# Designing a minibinder against an Rrf2 family regulator

The target was a bacterial transcriptional regulator of the Rrf2 family, a group of helix-turn-helix DNA-binding proteins.

Target sequence: MSTNSRFTVAIHILTLLAHGGGEQMTSEYIAGSVNTHPVVIRRLLALLRDARLVTSQVGVGGGWQLMRSPKGITLRDIYRAVEGGPLFPLHSNTPNPRCPVGSTIQSALTGHFEEAQLALEKNLERTTVADLVQEVGALAR

Starting binder, 76 residues: DALAGLSPEERLDALFDREFERVVDRVFDEVAAGRATPARRAANRRAIERILDRYGDLLPKEPREGARNFLGMFFN

Predicted complex (target, then binder):
């Protein structure tokens, strides 16, 4: 499976919106910061809106803004909004049911993979968008 | 004609954006549906490459590079 930067770009979007003090931003402005096409930004913003992390306003002067305080948005919230599946997906095919290993391996792994998933999500709960705004500001000097 | 009144360069940009958006939408929809198989990802990568080849240097640098950056961020 190829990797992708969806999670990282979504974090960038929310951190940028928070850094702007809650002012609305267009997808074009955000795309300039991320350095990608505005269409990609709009699709990520739609996922974030469906998760109730951002809201949009139509018309001239409209744009996107945070729907929650940056202190109330964790990396776990963002992960759940834009990542669509388990950290380690099981076989996409059904393993051979006539093999003792093939017939049992998915069941044997499920608990281990769920524990890994929970540990990842627990770690991501520790960092907020507000934390990132402060860290970015410190690094940019 | 939704493109009426646009310059040739503006029409070209609008056509590129429409084709590019169609593929981007499909990429995101396939991930959301759990259908982003390696074969589907390869097909979508090729579709973006074909769009970039078709329009090539006819585009302004910014939209062309934005699409190339999407390709690099989401397909490498």
């Amino acid at each position: 499976m190829s990797t992708n930067s969806r999670f990282t770009v979504a974090i960038h979007i929310l951190t940028l919106l928070a850094h702007g003090g809650g002012e609305q931003m267009t997808s074009e402005y955000i795309a300039g910061s991320v350095n990608t096409h505005p269409v990609v930004i709009r699709r990520l913003l739609a996922l974030l809106r469906d998760a109730r992390l951002v809201t949009s306003q139509v018309g001239v002067g409209g744009g996107w803004q945070l729907m929650r305080s940056p202190k109330g948005i964790t990396l776990r919230d963002i992960y759940r909004a834009v990542e669509g599946g388990p950290l380690f997906p099981l076989h996409s095919n059904t393993p051979n049911p006539r093999c003792p290993v093939g017939s049992t391996i998915q069941s044997a792994l499920t608990g281990h993979f769920e524990e890994a998933q929970l540990a990842l999500e627990k770690n991501l709960e520790r960092t907020t968008v507000a934390d990132l705004v402060q860290e970015v500001g410190a690094l940019a000097r | 004609d939704a493109l009426a009144g646009l310059s040739p360069e503006e029409r070209l940009d609008a056509l590129f954006d429409r084709e590019f958006e169609r593929v981007v939408d499909r990429v995101f929809d396939e991930v959301a549906a759990g259908r982003a198989t390696p074969a589907r990802r390869a097909a979508n990568r090729r579709a973006i490459e074909r769009i970039l080849d078709r329009y090539g240097d006819l585009l302004p640098k910014e939209p062309r590079e934005g699409a190339r950056n999407f390709l690099g961020m989401f397909f490498n």

The site combined helical target residues, including R6, V39, V40, R43, L44 and L47, with loops at T3 to S5 and N35 to H37. The binder met it with its first and third helices.

All structures and binding effects described here were computed, and none was measured. Each variant was compared with the parent sequence, meaning the best design up to that point.

## 1. G66N

Binder G66, in helix 3, formed backbone hydrogen bonds with target T36 and H37. With asparagine there, the modelled interaction got weaker, and glycine stayed. N66 rested against both residues, but the hydrogen bonds were gone. A side chain probably prevented the close approach of the two backbones.

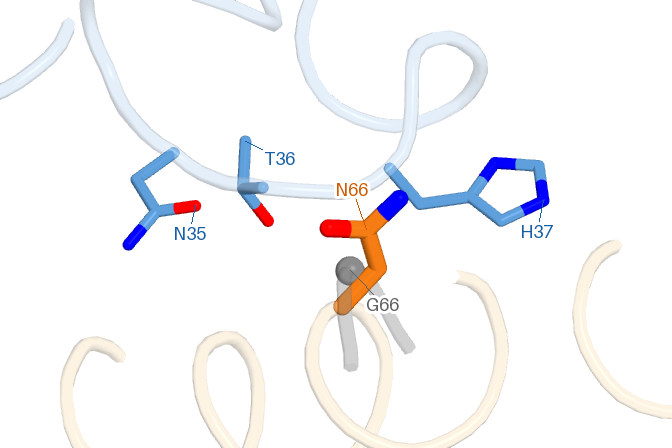
G66N near target N35, T36 and H37, with the old side chain gray, the new one orange and target residues blue. Throughout, dashed lines are the polar contacts of just the one model drawn; only those that persist from model to model count as bonds in the text.

## 2. F74E

In helix 3, binder F74 lay against target N4, R6 and V40. Predicted affinity rose with glutamate, and this variant became the parent. E74 kept the N4 contact and formed a salt bridge with R6, while binder M73 shifted from target T36 toward V9 and V40. Pairing with the arginine's positive charge seemed to be worth more than the ring's packing.

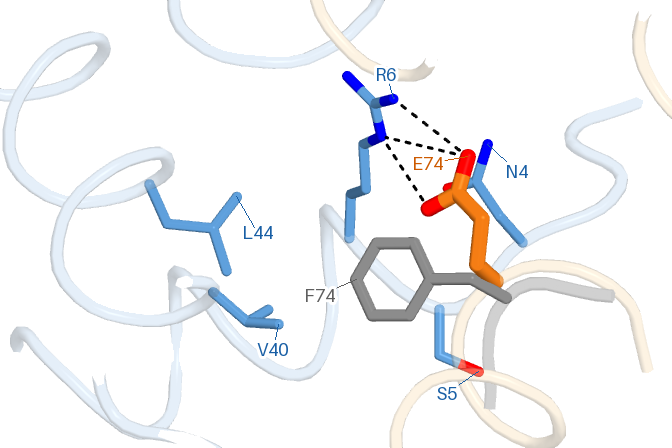
F74E with target N4, S5, R6, V40 and L44.

## 3. F28Y

Binder F28, in helix 1, nestled among target R6, R43, L44 and L47. The tyrosine variant underperformed in silico and was dropped. Y28 touched the same residues, so the contacts did not explain the loss. Its hydroxyl may have been poorly accommodated beside the leucines.

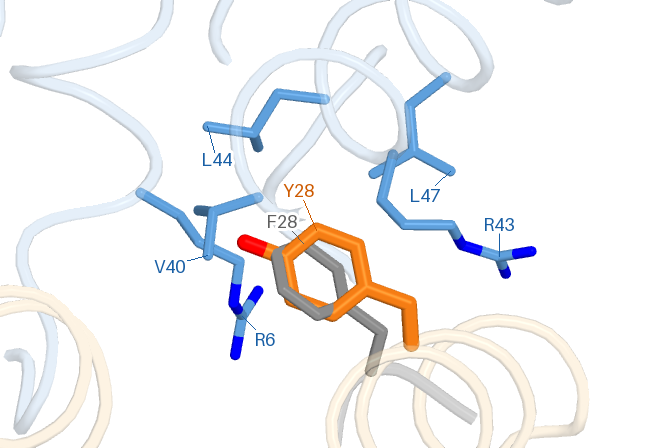
F28Y with target R6, V40, R43, L44 and L47.

## 4. F28N

Asparagine next replaced the binder ring that sat between the target's arginines and leucines. Predicted affinity fell sharply, and F28 was retained. No reliable binding arrangement emerged, plausibly because a short, polar side chain could not cover this nonpolar patch.

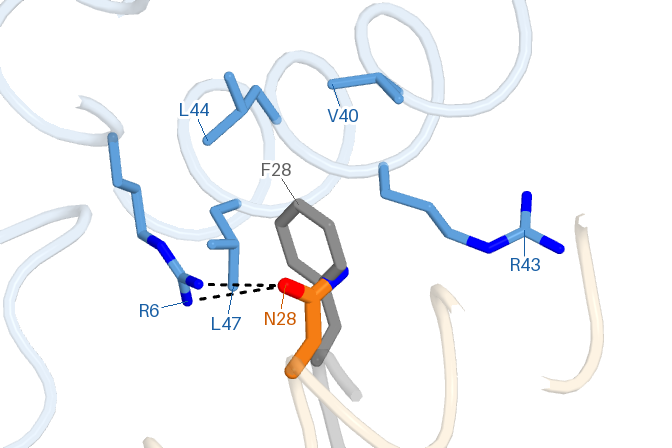
F28N with target R6, V40, R43, L44 and L47.

## 5. F20M

On helix 1, binder F20 leaned against target H37 and V40. Methionine made the modelled interaction much weaker and was not kept. M20 reached only H37, and binder M73 also lost touch with V40. A flexible chain apparently could not substitute for a broad, rigid ring, even though both were hydrophobic.

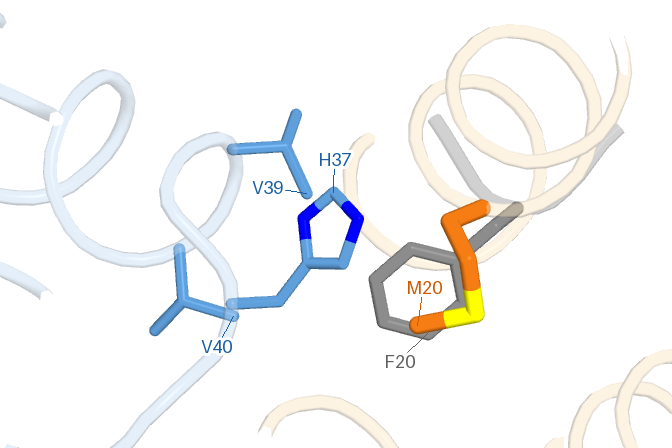
F20M with target H37, V39 and V40.

## 6. V31S

Binder V31, in helix 1, made a packing contact with target R6. Serine was predicted to be helpful and joined E74 in the parent sequence. S31 hydrogen-bonded to R6, binder F20 gained contact with target V39, and binder M73 moved from target V40 back toward T36. The arginine likely preferred a partner that could accept a hydrogen bond, which valine's side chain could not.

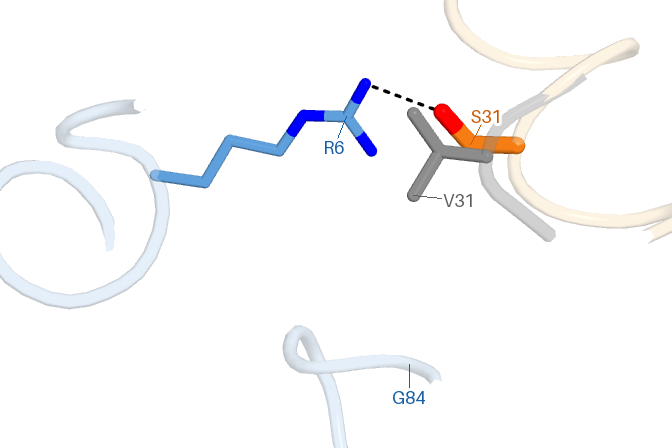
V31S with target R6 and G84.

## 7. F28E

This replacement put glutamate where binder F28 met target R6, R43, L44 and L47. The variant badly underperformed in silico and was discarded. The complex could not be modelled with confidence. Despite the nearby arginines, the position seemed to need nonpolar bulk, consistent with the tyrosine and asparagine results.

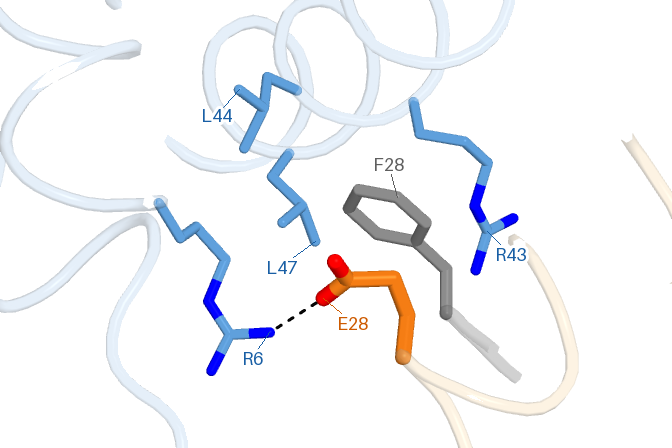
F28E with target R6, R43, L44 and L47.

## 8. F70K

From helix 3, binder F70 covered target V40. Lysine was predicted to be very harmful, so the parent was unchanged. The variant had no dependable bound structure. Placing a charge against valine, at an already positive site, was probably costly.

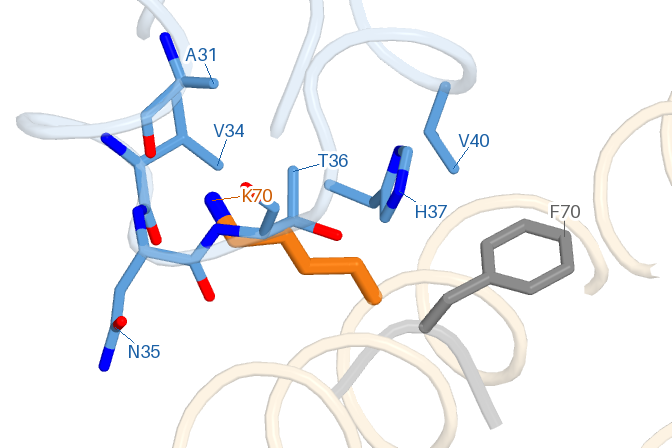
F70K laid onto the parent's pose, with target A31, V34, N35, T36, H37 and V40.

## 9. V24R

Binder V24, in helix 1, sat against target V39 and V40. Arginine caused a steep fall in predicted affinity and was rejected. How the variant would dock remained uncertain. A long, charged side chain presumably fitted poorly against the valines and may have been repelled by target R43.

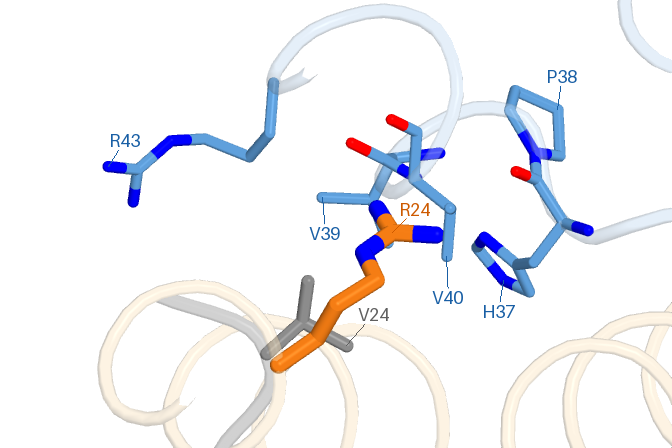
V24R laid onto the parent's pose, with target H37, P38, V39, V40 and R43.

## 10. E74F

Binder E74 touched target N4 and paired with R6, and this replacement restored the original phenylalanine, now alongside S31. The modelled interaction weakened, so glutamate stayed. F74 again contacted target N4, R6 and V40, but without a salt bridge. This supported the inference that charge pairing mattered more here than packing.

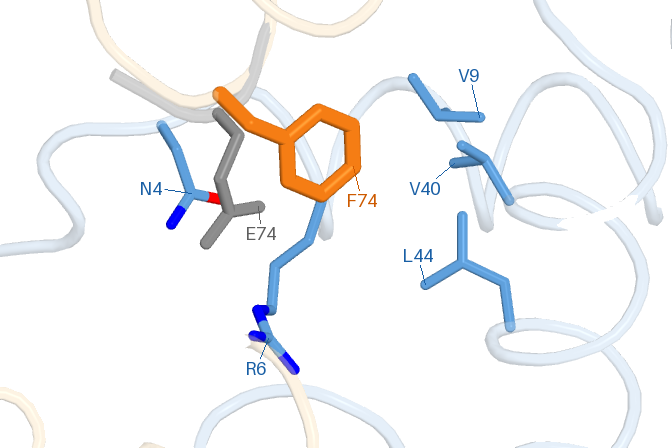
E74F with target N4, R6, V9, V40 and L44.

## 11. R41K

Binder R41, in helix 2, lay close to the like charge of target R6. Lysine was predicted to be harmless but no real gain, and R41 remained. K41 made no lasting contact with the target, suggesting that the repulsion had been minor or that keeping a positive charge changed little.

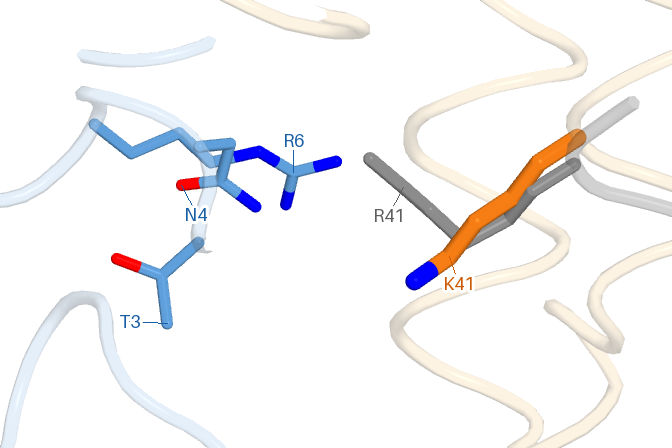
R41K with target T3, N4 and R6.

## 12. E74H

Histidine took the place of binder E74, the partner of target N4 and R6. Predicted affinity dropped a long way, and the replacement was set aside. H74 only grazed target T3, S5 and R6, and binder M73 lost its backbone-to-backbone hydrogen bond with S5. Histidine seemingly offered neither glutamate's charge nor phenylalanine's nonpolar packing.

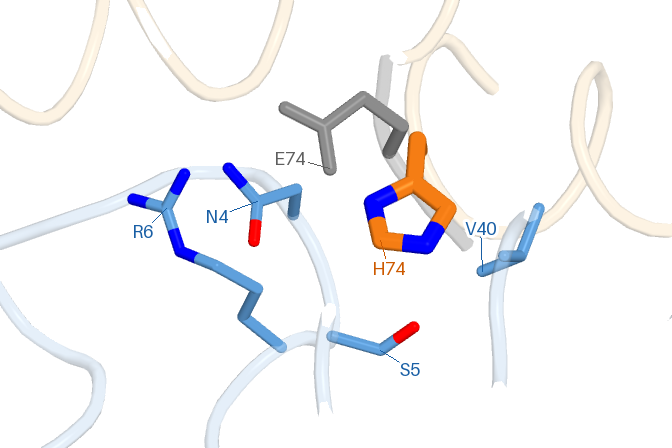
E74H with target N4, S5, R6 and V40.

## 13. A67H

Binder A67, in helix 3, only brushed target H37. The histidine variant fell far short of the parent in silico, and alanine was kept. No trustworthy complex was obtained. So faint an original contact did not explain the result, although added bulk beside binder G66 might have disturbed the local fit.

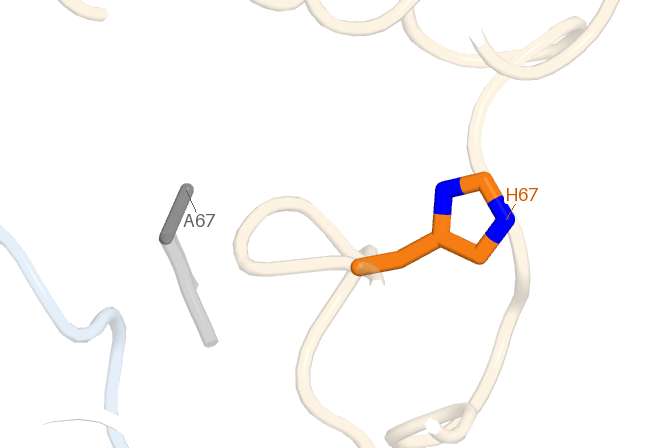
A67H laid onto the parent's pose, with no target residue close enough to be drawn.

## 14. F75H

Near the end of helix 3, binder F75 made glancing contact with target T3. Histidine was predicted to be harmful and was not adopted. H75 touched T3 just as lightly, but binder F20 lost target V39 and binder M73 shifted from target T36 toward S5, R6 and V40. The effect may therefore have been indirect.

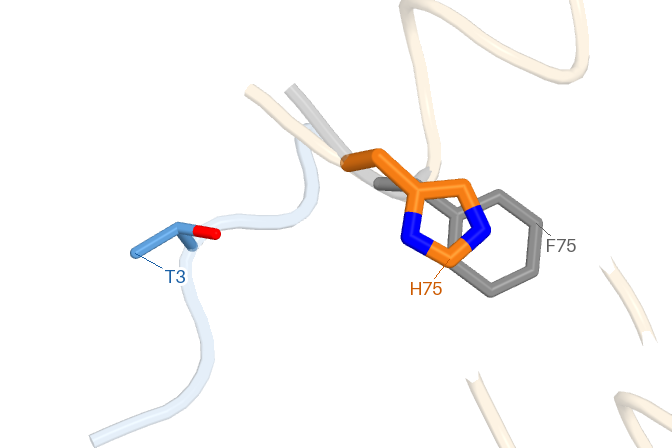
F75H with target T3.

## 15. S31D

The hydroxyl of binder S31 hydrogen-bonded to target R6. With aspartate, predicted affinity was about the same, and serine stayed. D31 formed a salt bridge with R6. A polar partner appeared to suffice, perhaps because binder E74 already supplied a countercharge.

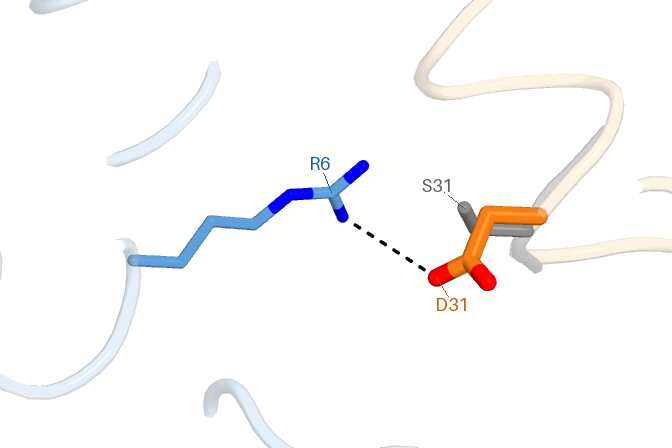
S31D with target R6.

## 16. D29N

Binder D29, in helix 1, formed a salt bridge with target R43. Asparagine left the modelled interaction essentially unchanged and was not carried forward. N29 hydrogen-bonded to R43 instead. The charge was apparently dispensable, possibly because binder D25 also paired with that arginine.

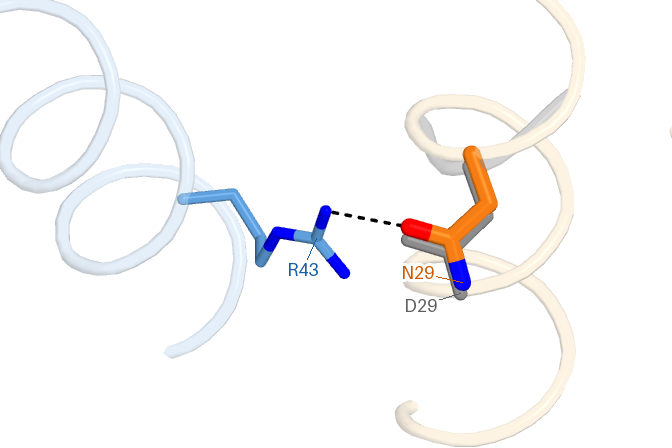
D29N with target R43.

## 17. D17T

In helix 1, binder D17 hydrogen-bonded to target H37. The threonine variant outperformed the parent in silico and was kept. T17 gave up the hydrogen bond and only skimmed target H37 and V39, so the contacts did not account for the gain. A neutral side chain may have been easier to place beside the valine.

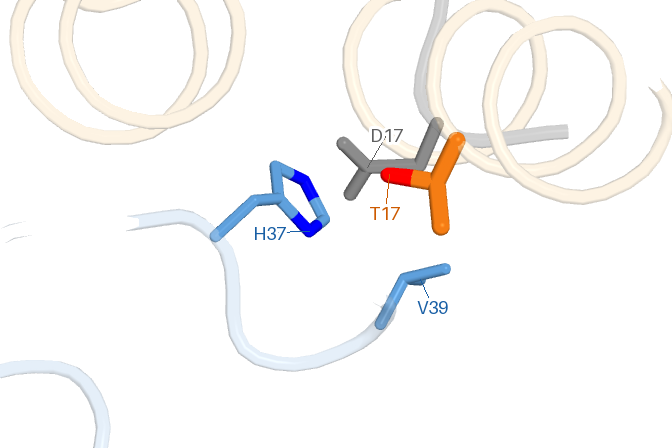
D17T with target H37 and V39.

## What the predictions favor against this target

The best design was the last variant, which carried D17T+V31S+F74E. Its predicted affinity was far above that of the starting binder, and its interface was modelled with confidence.

Final sequence: DALAGLSPEERLDALFTREFERVVDRVFDESAAGRATPARRAANRRAIERILDRYGDLLPKEPREGARNFLGMEFN

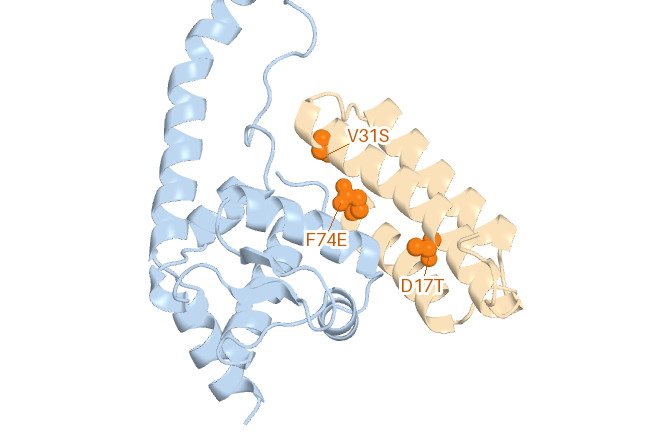
The whole final complex, with the target pale blue, the binder pale orange and side chains that differ from the start as orange spheres.

The predictions favored a hydrophobic center. Binder F20, V24 and F70 gathered around target V40, while binder F28 covered target L44 and L47. Phenylalanine did better at position 28 than every alternative tried, and better than methionine at 20.

Around that center, the target's arginines suited acidic or polar partners. Target R6 was best served by glutamate at binder position 74 and serine or aspartate at 31. Target R43 paired with binder D25 and accepted aspartate or asparagine at 29. At the edge, threonine was preferred to aspartate at binder position 17.

Backbone hydrogen bonds tied binder G66 to target T36 and H37, and binder M73 to target S5. The predictions favored keeping binder positions 66 and 67 small, and avoiding histidine at 74 or 75 and the charged replacements tried at 24, 28 and 70.